Interviewer: The target is large ribosomal subunit protein uL29 from Planctomycetota: MKARELREMSTEQLEALLRETSEALFRLRIQKQTERLASPMEPRMKRRLIARIKTILNERARAEAQKQGA

The starting binder is a nanobody, numbered sequentially along its chain: EVQLQESGGGLVQAGGSLRLSCAASGRTSSTEATGWFRQAPGKEREFVAEIELSGGYTYYADSVKGRFTISRDNAKNTVYLQMNSLKPEDTAVYYCAANDADTAEYKYWGQGTQVTVSS

In silico complex, binder last:
């Protein structure tokens, strides 16, 4: 999912996606213990998505703090 | 290379509590998660709990939800498993493990610590 698509999502939607993607990574880690992963690239793609979501959420948190701060 | 060392195992009566510790050393920046697994005699090793280090998300096997809590101390590279309301079926060797971020595989394992719950 591209950064542009992510930036169109609400903060609530991004937080839900972060939780879902983190849980999916968890399942891949456990699946590897009991069976061979079909694609070694899948964990990397999910990590990349998580990083993008966190970047956007941090930008929004910073912008919100500036509105409130002084 | 990551090295893991468990501690805190022992003998406890049913209903009791123990806290396990997993100290990590080496190239810990290459790991994303630390987990606890256990193996009872004659059984396959099973997942117990995991903490994702960056976001703090935790995951538990259904058999331990509400009784076990995984946590971490980032300053000491240490992960804890607080085990409450212990039952005889919790008796096992408990292993801590850490993944390899590149492969997702739980690659690094401690030698295990014995937990025995007497009735």
């Amino acid at each position: 999912m591209k950064a542009r698509e992510l930036r169109e999502m609400s903060t609530e939607q991004l937080e839900a996606l972060l939780r879902e993607t983190s849980e999916a990574l968890f399942r891949l880690r456990i699946q590897k213990q009991t069976e061979r992963l079909a694609s070694p690239m899948e964990p990397r793609m999910k990590r990349r998505l998580i990083a993008r979501i966190k970047t956007i959420l941090n930008e929004r948190a910073r912008a919100e703090a500036q509105k409130q701060g002084a | 290379e990551v090295q893991l060392q468990e501690s805190g195992g022992g003998l406890v009566q049913a209903g009791g509590s123990l806290r396990l510790s997993c100290a990590a050393s080496g190239r810990t920046s290459s790991t994303e998660a630390t987990g606890w697994f256990r193996q009872a005699p004659g059984k396959e090793r099973e997942f117990v709990a995991e903490i994702e280090l960056s976001g703090g998300y935790t995951y538990y096997a259904d058999s331990v939800k509400g009784r076990f809590t995984i946590s971490r101390d980032n300053a000491k590279n240490t992960v804890y498993l607080q085990m409450n309301s212990l039952k005889p079926e919790d008796t096992a060797v408990y292993y801590c493990a850490a993944n390899d971020a590149d492969t997702a595989e739980y690659k690094y394992w401690g030698q295990g610590t014995q937990v025995t719950v007497s009735s």

Where is the site?

Designer: It spans target helices, from Glu15 to Lys32 and Pro43 to Lys54, mixing hydrophobic side chains with many charged ones. All structures and binding effects here are computed, not measured.

Interviewer: The first round makes the replacement A104T in the binder's CDR3. The starting nanobody has no reliable placement, so Ala104 has no assignable contacts. How does predicted binding fare?

Designer: It improves, and this becomes the parent sequence. Thr104 rests against target Leu28, Arg29 and Pro43 and hydrogen-bonds to Arg47. Threonine's methyl and hydroxyl plausibly suit a spot that is both greasy and polar.

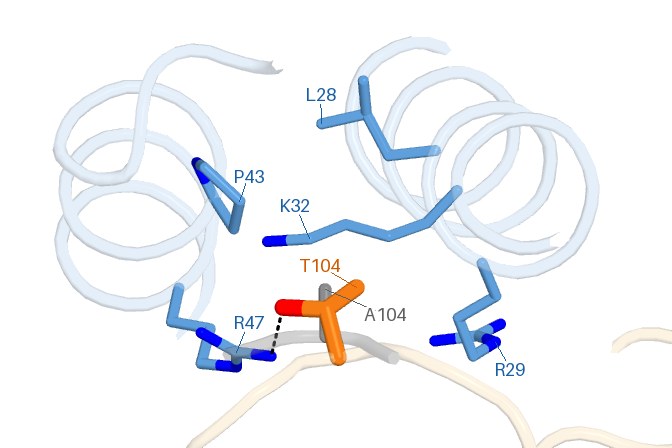
A104T beside target Leu28, Arg29, Pro43 and Arg47, with the old side chain gray, the new one orange and target residues blue. Each close-up shows one of several predicted models, with close polar atoms joined by dashes; the description keeps to bonds found in a majority of the models.

Interviewer: Next come Y59W in CDR2 and E105A in CDR3. Tyr59 lies against target Glu23 and Phe26 and hydrogen-bonds to the backbone of Ser22 and Glu23, while Glu105 grazes Arg29, Lys32 and Gln33. A better or a worse binder?

Designer: Neither; predicted binding stays comparable, and the parent sequence stands. Trp59 covers Ser22, Glu23 and Phe26, and Ala105 meets Lys32. The larger ring may make up for the lost hydrogen bonding.

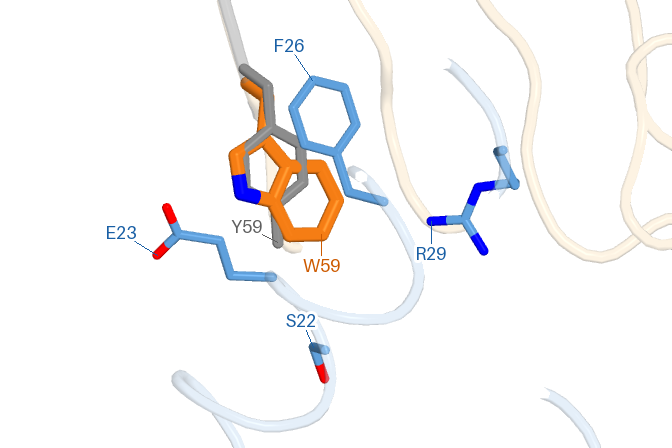
Y59W near target Ser22, Glu23, Phe26 and Arg29.

Interviewer: Now Y59R replaces that same tyrosine, and N99D changes a CDR3 asparagine lying against target Arg29. Better, worse or the same?

Designer: Far worse in the prediction, with no dependable binding arrangement. Arginine may cover Phe26 poorly, or aspartate may disturb CDR3, but the effects cannot be separated.

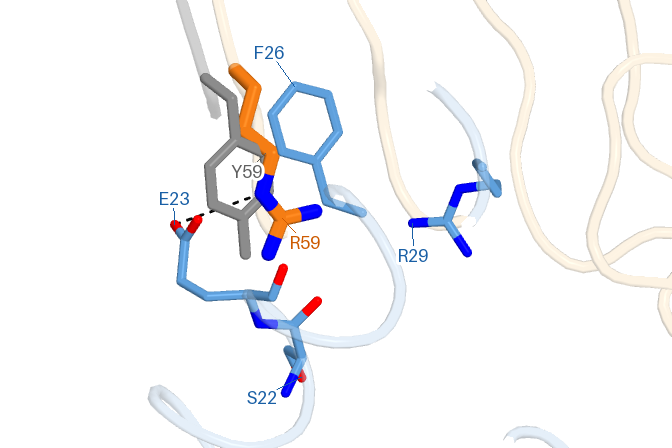
Y59R near target Ser22, Glu23, Phe26 and Arg29.

Interviewer: Binder Glu32, in CDR1, forms salt bridges with target Arg29 and Arg47 and leans on the latter. Does binding survive E32Q intact?

Designer: No, it is predicted to weaken sharply, and the nanobody's placement becomes uncertain. Glutamine has almost the same shape but no charge, which suggests that these arginines need a negative partner.

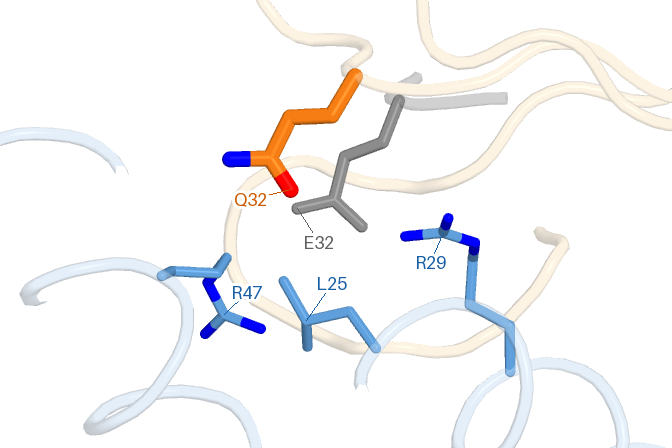
E32Q with target Leu25, Arg29 and Arg47.

Interviewer: Does Y59E, replacing the ring beside target Glu23 and Phe26, make a better or a worse binder?

Designer: A worse one by prediction, without a trustworthy pose. Glutamate gives up the aromatic surface and puts negative charge near Glu23, and either could hurt.

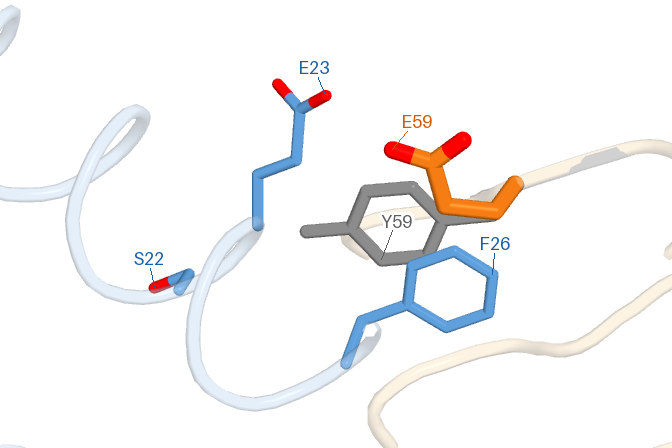
Y59E laid onto the earlier design's pose, by target Ser22, Glu23 and Phe26.

Interviewer: Tyr106, in the binder's CDR3, has a backbone hydrogen bond to target Gln33. How does Y106K compare with the parent sequence?

Designer: Its predicted binding is far worse, and it finds no clear placement. That contact doesn't explain it, since lysine keeps the backbone. Perhaps the ring supports the loop, or nearby Arg29 repels the added charge.

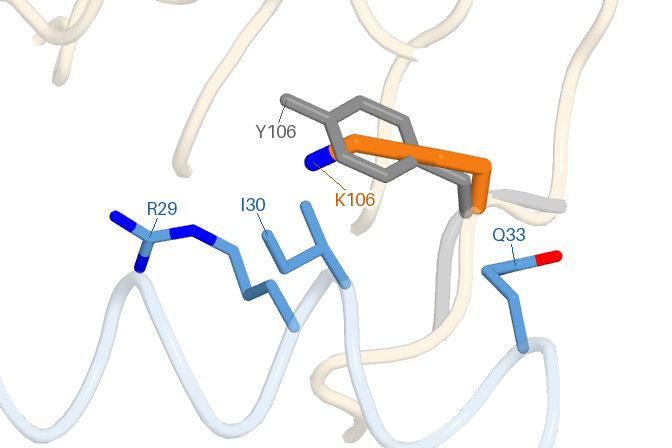
Y106K laid onto the earlier design's pose, by target Arg29, Ile30 and Gln33.

Interviewer: Binder Thr104 touches target Leu28, Arg29 and Pro43 and hydrogen-bonds to Arg47. Does binding come through T104G intact?

Designer: No, computed binding falls steeply and the pose becomes unreliable. Glycine has no side chain to make those contacts, and may also loosen the loop.

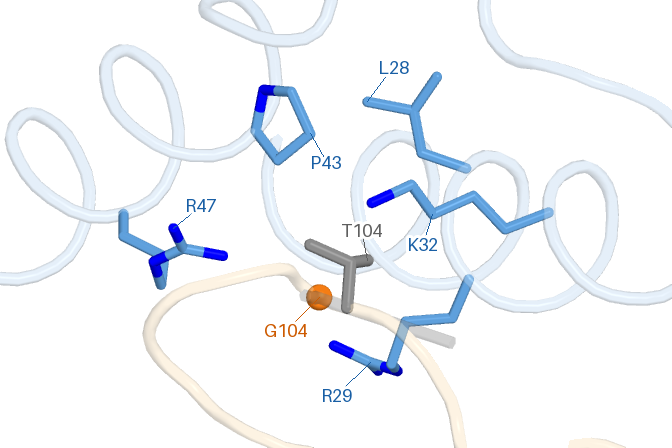
T104G among target Leu28, Arg29, Pro43 and Arg47.

Interviewer: E32D shortens the binder's partner for target Arg29 and Arg47, while Y59T removes the ring beside Phe26. Is the pair better or worse?

Designer: Much worse, as modelled, with no settled placement. Aspartate keeps the charge but may not reach both arginines. Losing the ring could also account for the drop, so aspartate's own effect is unknown.

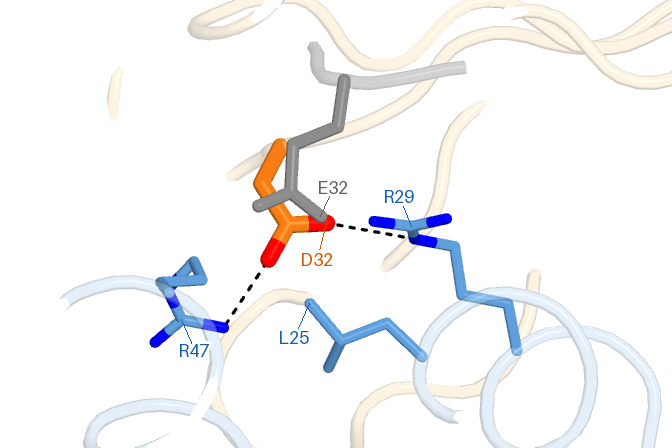
E32D with target Leu25, Arg29 and Arg47.

Interviewer: T104I changes the binder threonine between target Leu28, Arg29, Pro43 and Arg47. Better, worse or the same?

Designer: Predicted binding is worse, and the pose is doubtful. Isoleucine is branched like threonine, but bulkier and without a hydroxyl. With alanine and glycine also trailing, I infer that this position wants modest size and a hydrogen bond to Arg47.

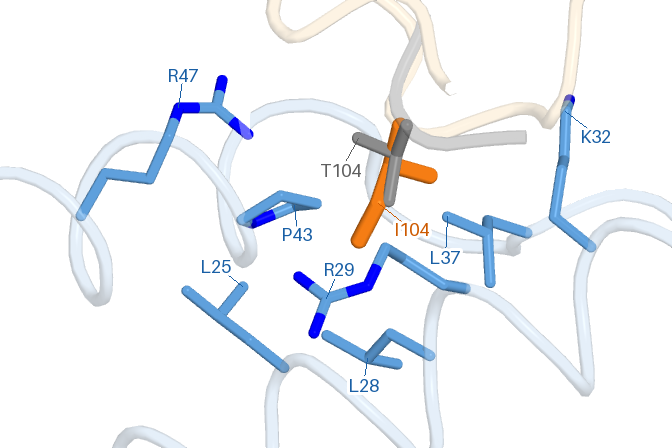
T104I among target Leu28, Arg29, Pro43 and Arg47.

Interviewer: Binder Glu105 only brushes target Arg29, Lys32 and Gln33. Does binding survive E105Y?

Designer: Yes, it is predicted to stay about level, so the parent sequence is kept. Tyr105 settles against Gln33. Together with the alanine variant, this suggests a tolerant position whose charge matters little.

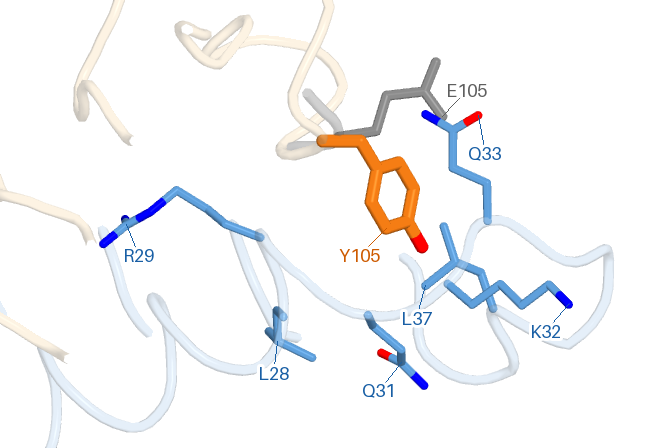
E105Y near target Arg29, Lys32 and Gln33.

Interviewer: E32Y replaces the glutamate bridging target Arg29 and Arg47, and S54W replaces a CDR2 serine hydrogen-bonded to target Lys54. Does that help or hurt?

Designer: It hurts predicted binding badly, leaving no convincing pose. Tyrosine cannot form salt bridges, and tryptophan may crowd Lys54. Losing that charge was already costly in E32Q, so this says little about Ser54.

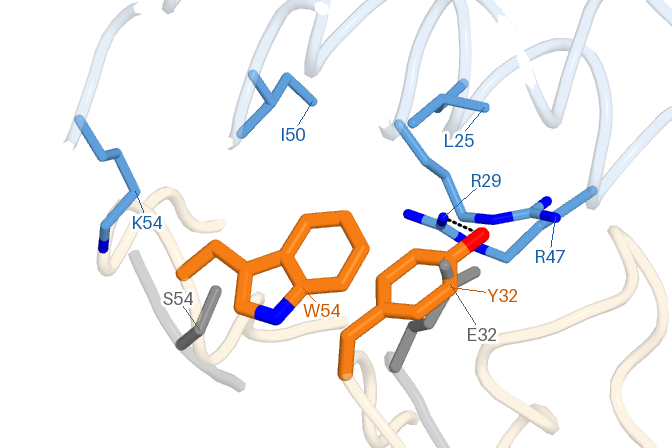
E32Y and S54W with target Arg29, Arg47, Ile50 and Lys54.

Interviewer: Y59S takes away the ring beside target Phe26, and Y106G changes the residue whose backbone bonds to Gln33. Where does this variant stand?

Designer: Far below the parent sequence in predicted binding, with its placement unresolved. Both binder rings give way to tiny residues, probably costing packing or loop support, though neither replacement can be singled out.

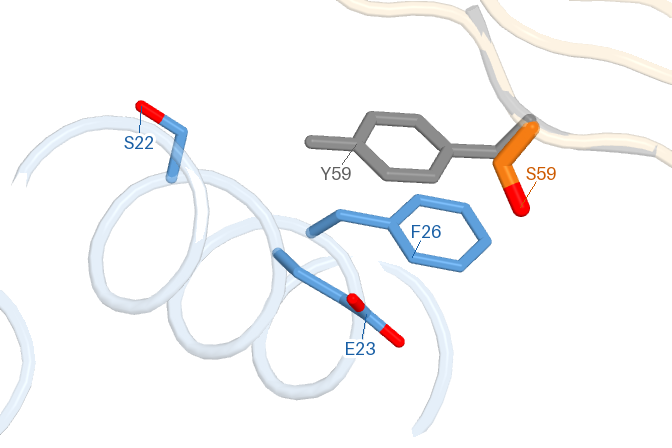
Y59S laid onto the earlier design's pose, by target Ser22, Glu23 and Phe26.

Interviewer: This round pairs Y59W, at the tyrosine against target Glu23 and Phe26, with A101L in CDR3. Ala101 has a backbone hydrogen bond to target Arg47. Does binding hold up?

Designer: Yes, and the prediction improves, making this the parent sequence. Trp59 again covers Ser22, Glu23 and Phe26. Leu101 lies along Arg47, while binder Glu32 shifts its packing from Arg47 to Arg29. Leucine against arginine's hydrocarbon stem is a plausible gain, but neither replacement appears alone, so they share the credit.

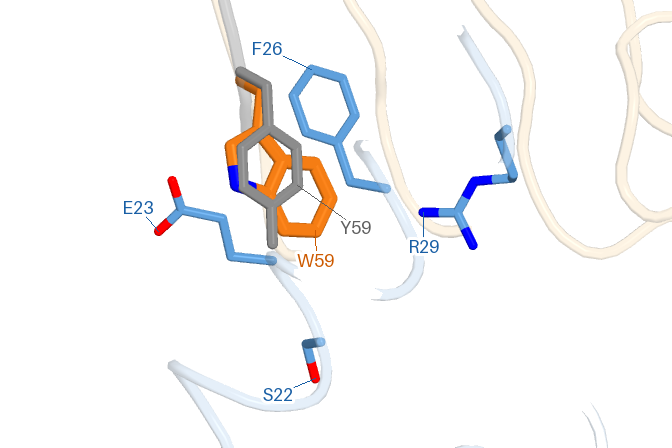
Y59W near target Ser22, Glu23, Phe26 and Arg29.

Interviewer: Gly55, in the binder's CDR2, makes only glancing contact with target Lys54. Does G55I give a better or a worse binder?

Designer: A better one, as computed, and it becomes the parent sequence. Ile55 nestles against Leu18 and Lys54. It probably fills space that glycine leaves empty, matching leucine and the nonpolar stem of lysine.

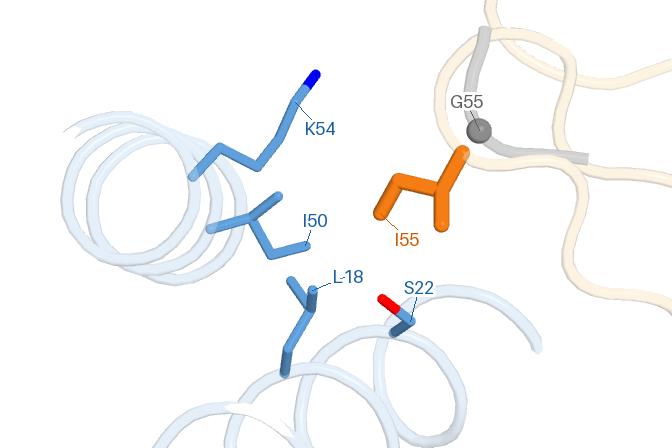
G55I among target Leu18, Ser22, Ile50 and Lys54.

Interviewer: Now take Y57S with E105Y. Tyr57, in CDR2, lies across target Leu18, Arg19 and Ser22, and Glu105 now touches Lys32. Better, worse or the same?

Designer: Worse in the prediction. Ser57 makes no lasting target contact, and Ile55 loses Leu18. Yet Tyr105 meets Gln31 and Gln33 and hydrogen-bonds to the backbone of Glu35 and Leu37, while Thr104 regains contact with Pro43. Since E105Y alone is roughly neutral in an earlier parent, losing Tyr57 is the likelier cause.

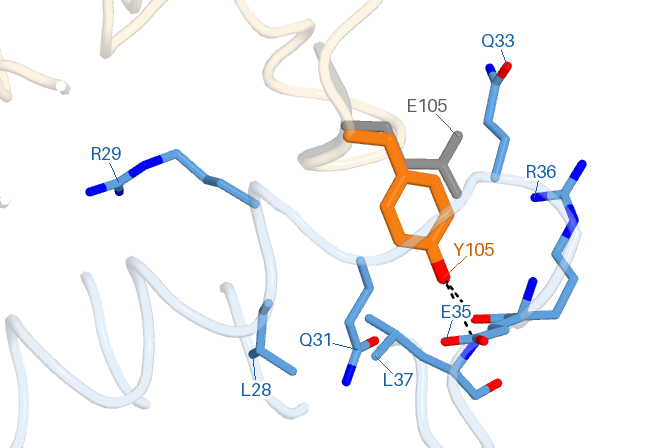
E105Y near target Gln31, Gln33, Glu35 and Leu37.

Interviewer: Binder Ala33, in CDR1, sits against target Arg29. Does binding survive A33G intact?

Designer: No, predicted binding weakens greatly. Gly33 has no stable target contact, Glu32 loses its packing against Arg29 and its salt bridge to Arg47, and Leu101 trades packing against Arg47 for a backbone hydrogen bond. New contacts from binder Phe37 to Gln33 and binder Glu52 to Lys54 do not compensate. The alanine's methyl seems to keep this region seated.

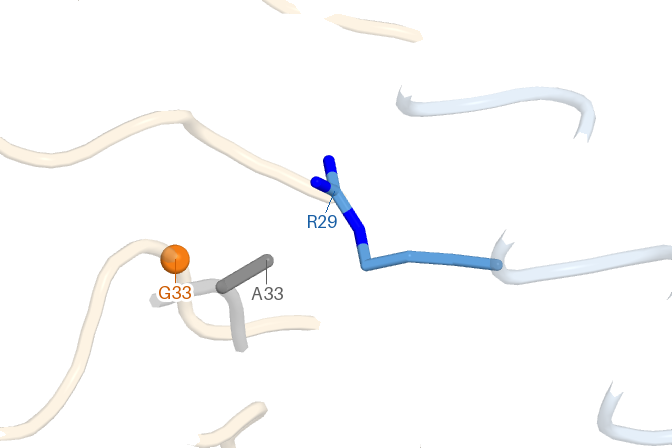
A33G beside target Arg29.

Interviewer: Which design is best overall?

Designer: The one carrying A104T, Y59W, A101L and G55I: EVQLQESGGGLVQAGGSLRLSCAASGRTSSTEATGWFRQAPGKEREFVAEIELSIGYTWYADSVKGRFTISRDNAKNTVYLQMNSLKPEDTAVYYCAANDLDTTEYKYWGQGTQVTVSS

Its predicted binding is far better than the start's, though the modelled interface is only moderately certain.

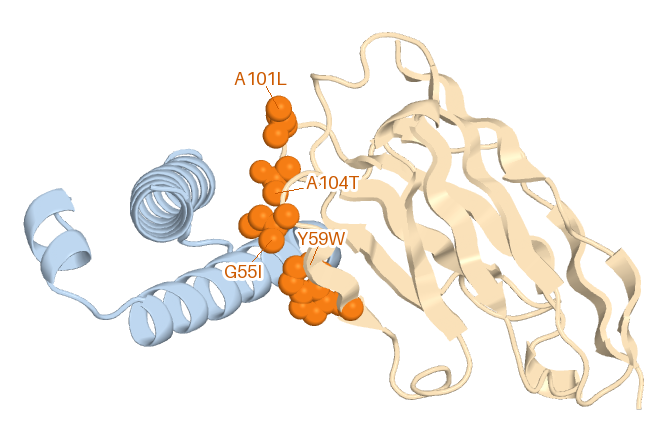
The whole final complex, target pale blue and binder pale orange, with side chains that differ from the start as orange spheres.

Interviewer: What does this target want from a binder?

Designer: The predictions favor a close fit around target Arg29 and Arg47. That means negatively charged glutamate at binder position 32, alanine at 33 and the small, hydrogen-bonding threonine at 104. Binder Asn99 and Tyr106 also flank Arg29, and Leu101 lies against Arg47.

Along the target's Leu18 to Phe26 stretch, they favor aromatic rings at binder positions 57 and 59 and hydrophobic isoleucine at 55. In the model, binder Glu50 forms a salt bridge with Arg29, framework Phe47 covers Phe26 and Ile30, and Ser54 hydrogen-bonds to Lys54, though none is tested alone. Position 105 appears forgiving.

They argue against neutralizing Glu32, putting glycine at 33 or 104, swapping Thr104 for a bulkier hydrophobic residue, and trading the rings at 57, 59 or 106 for small or charged side chains.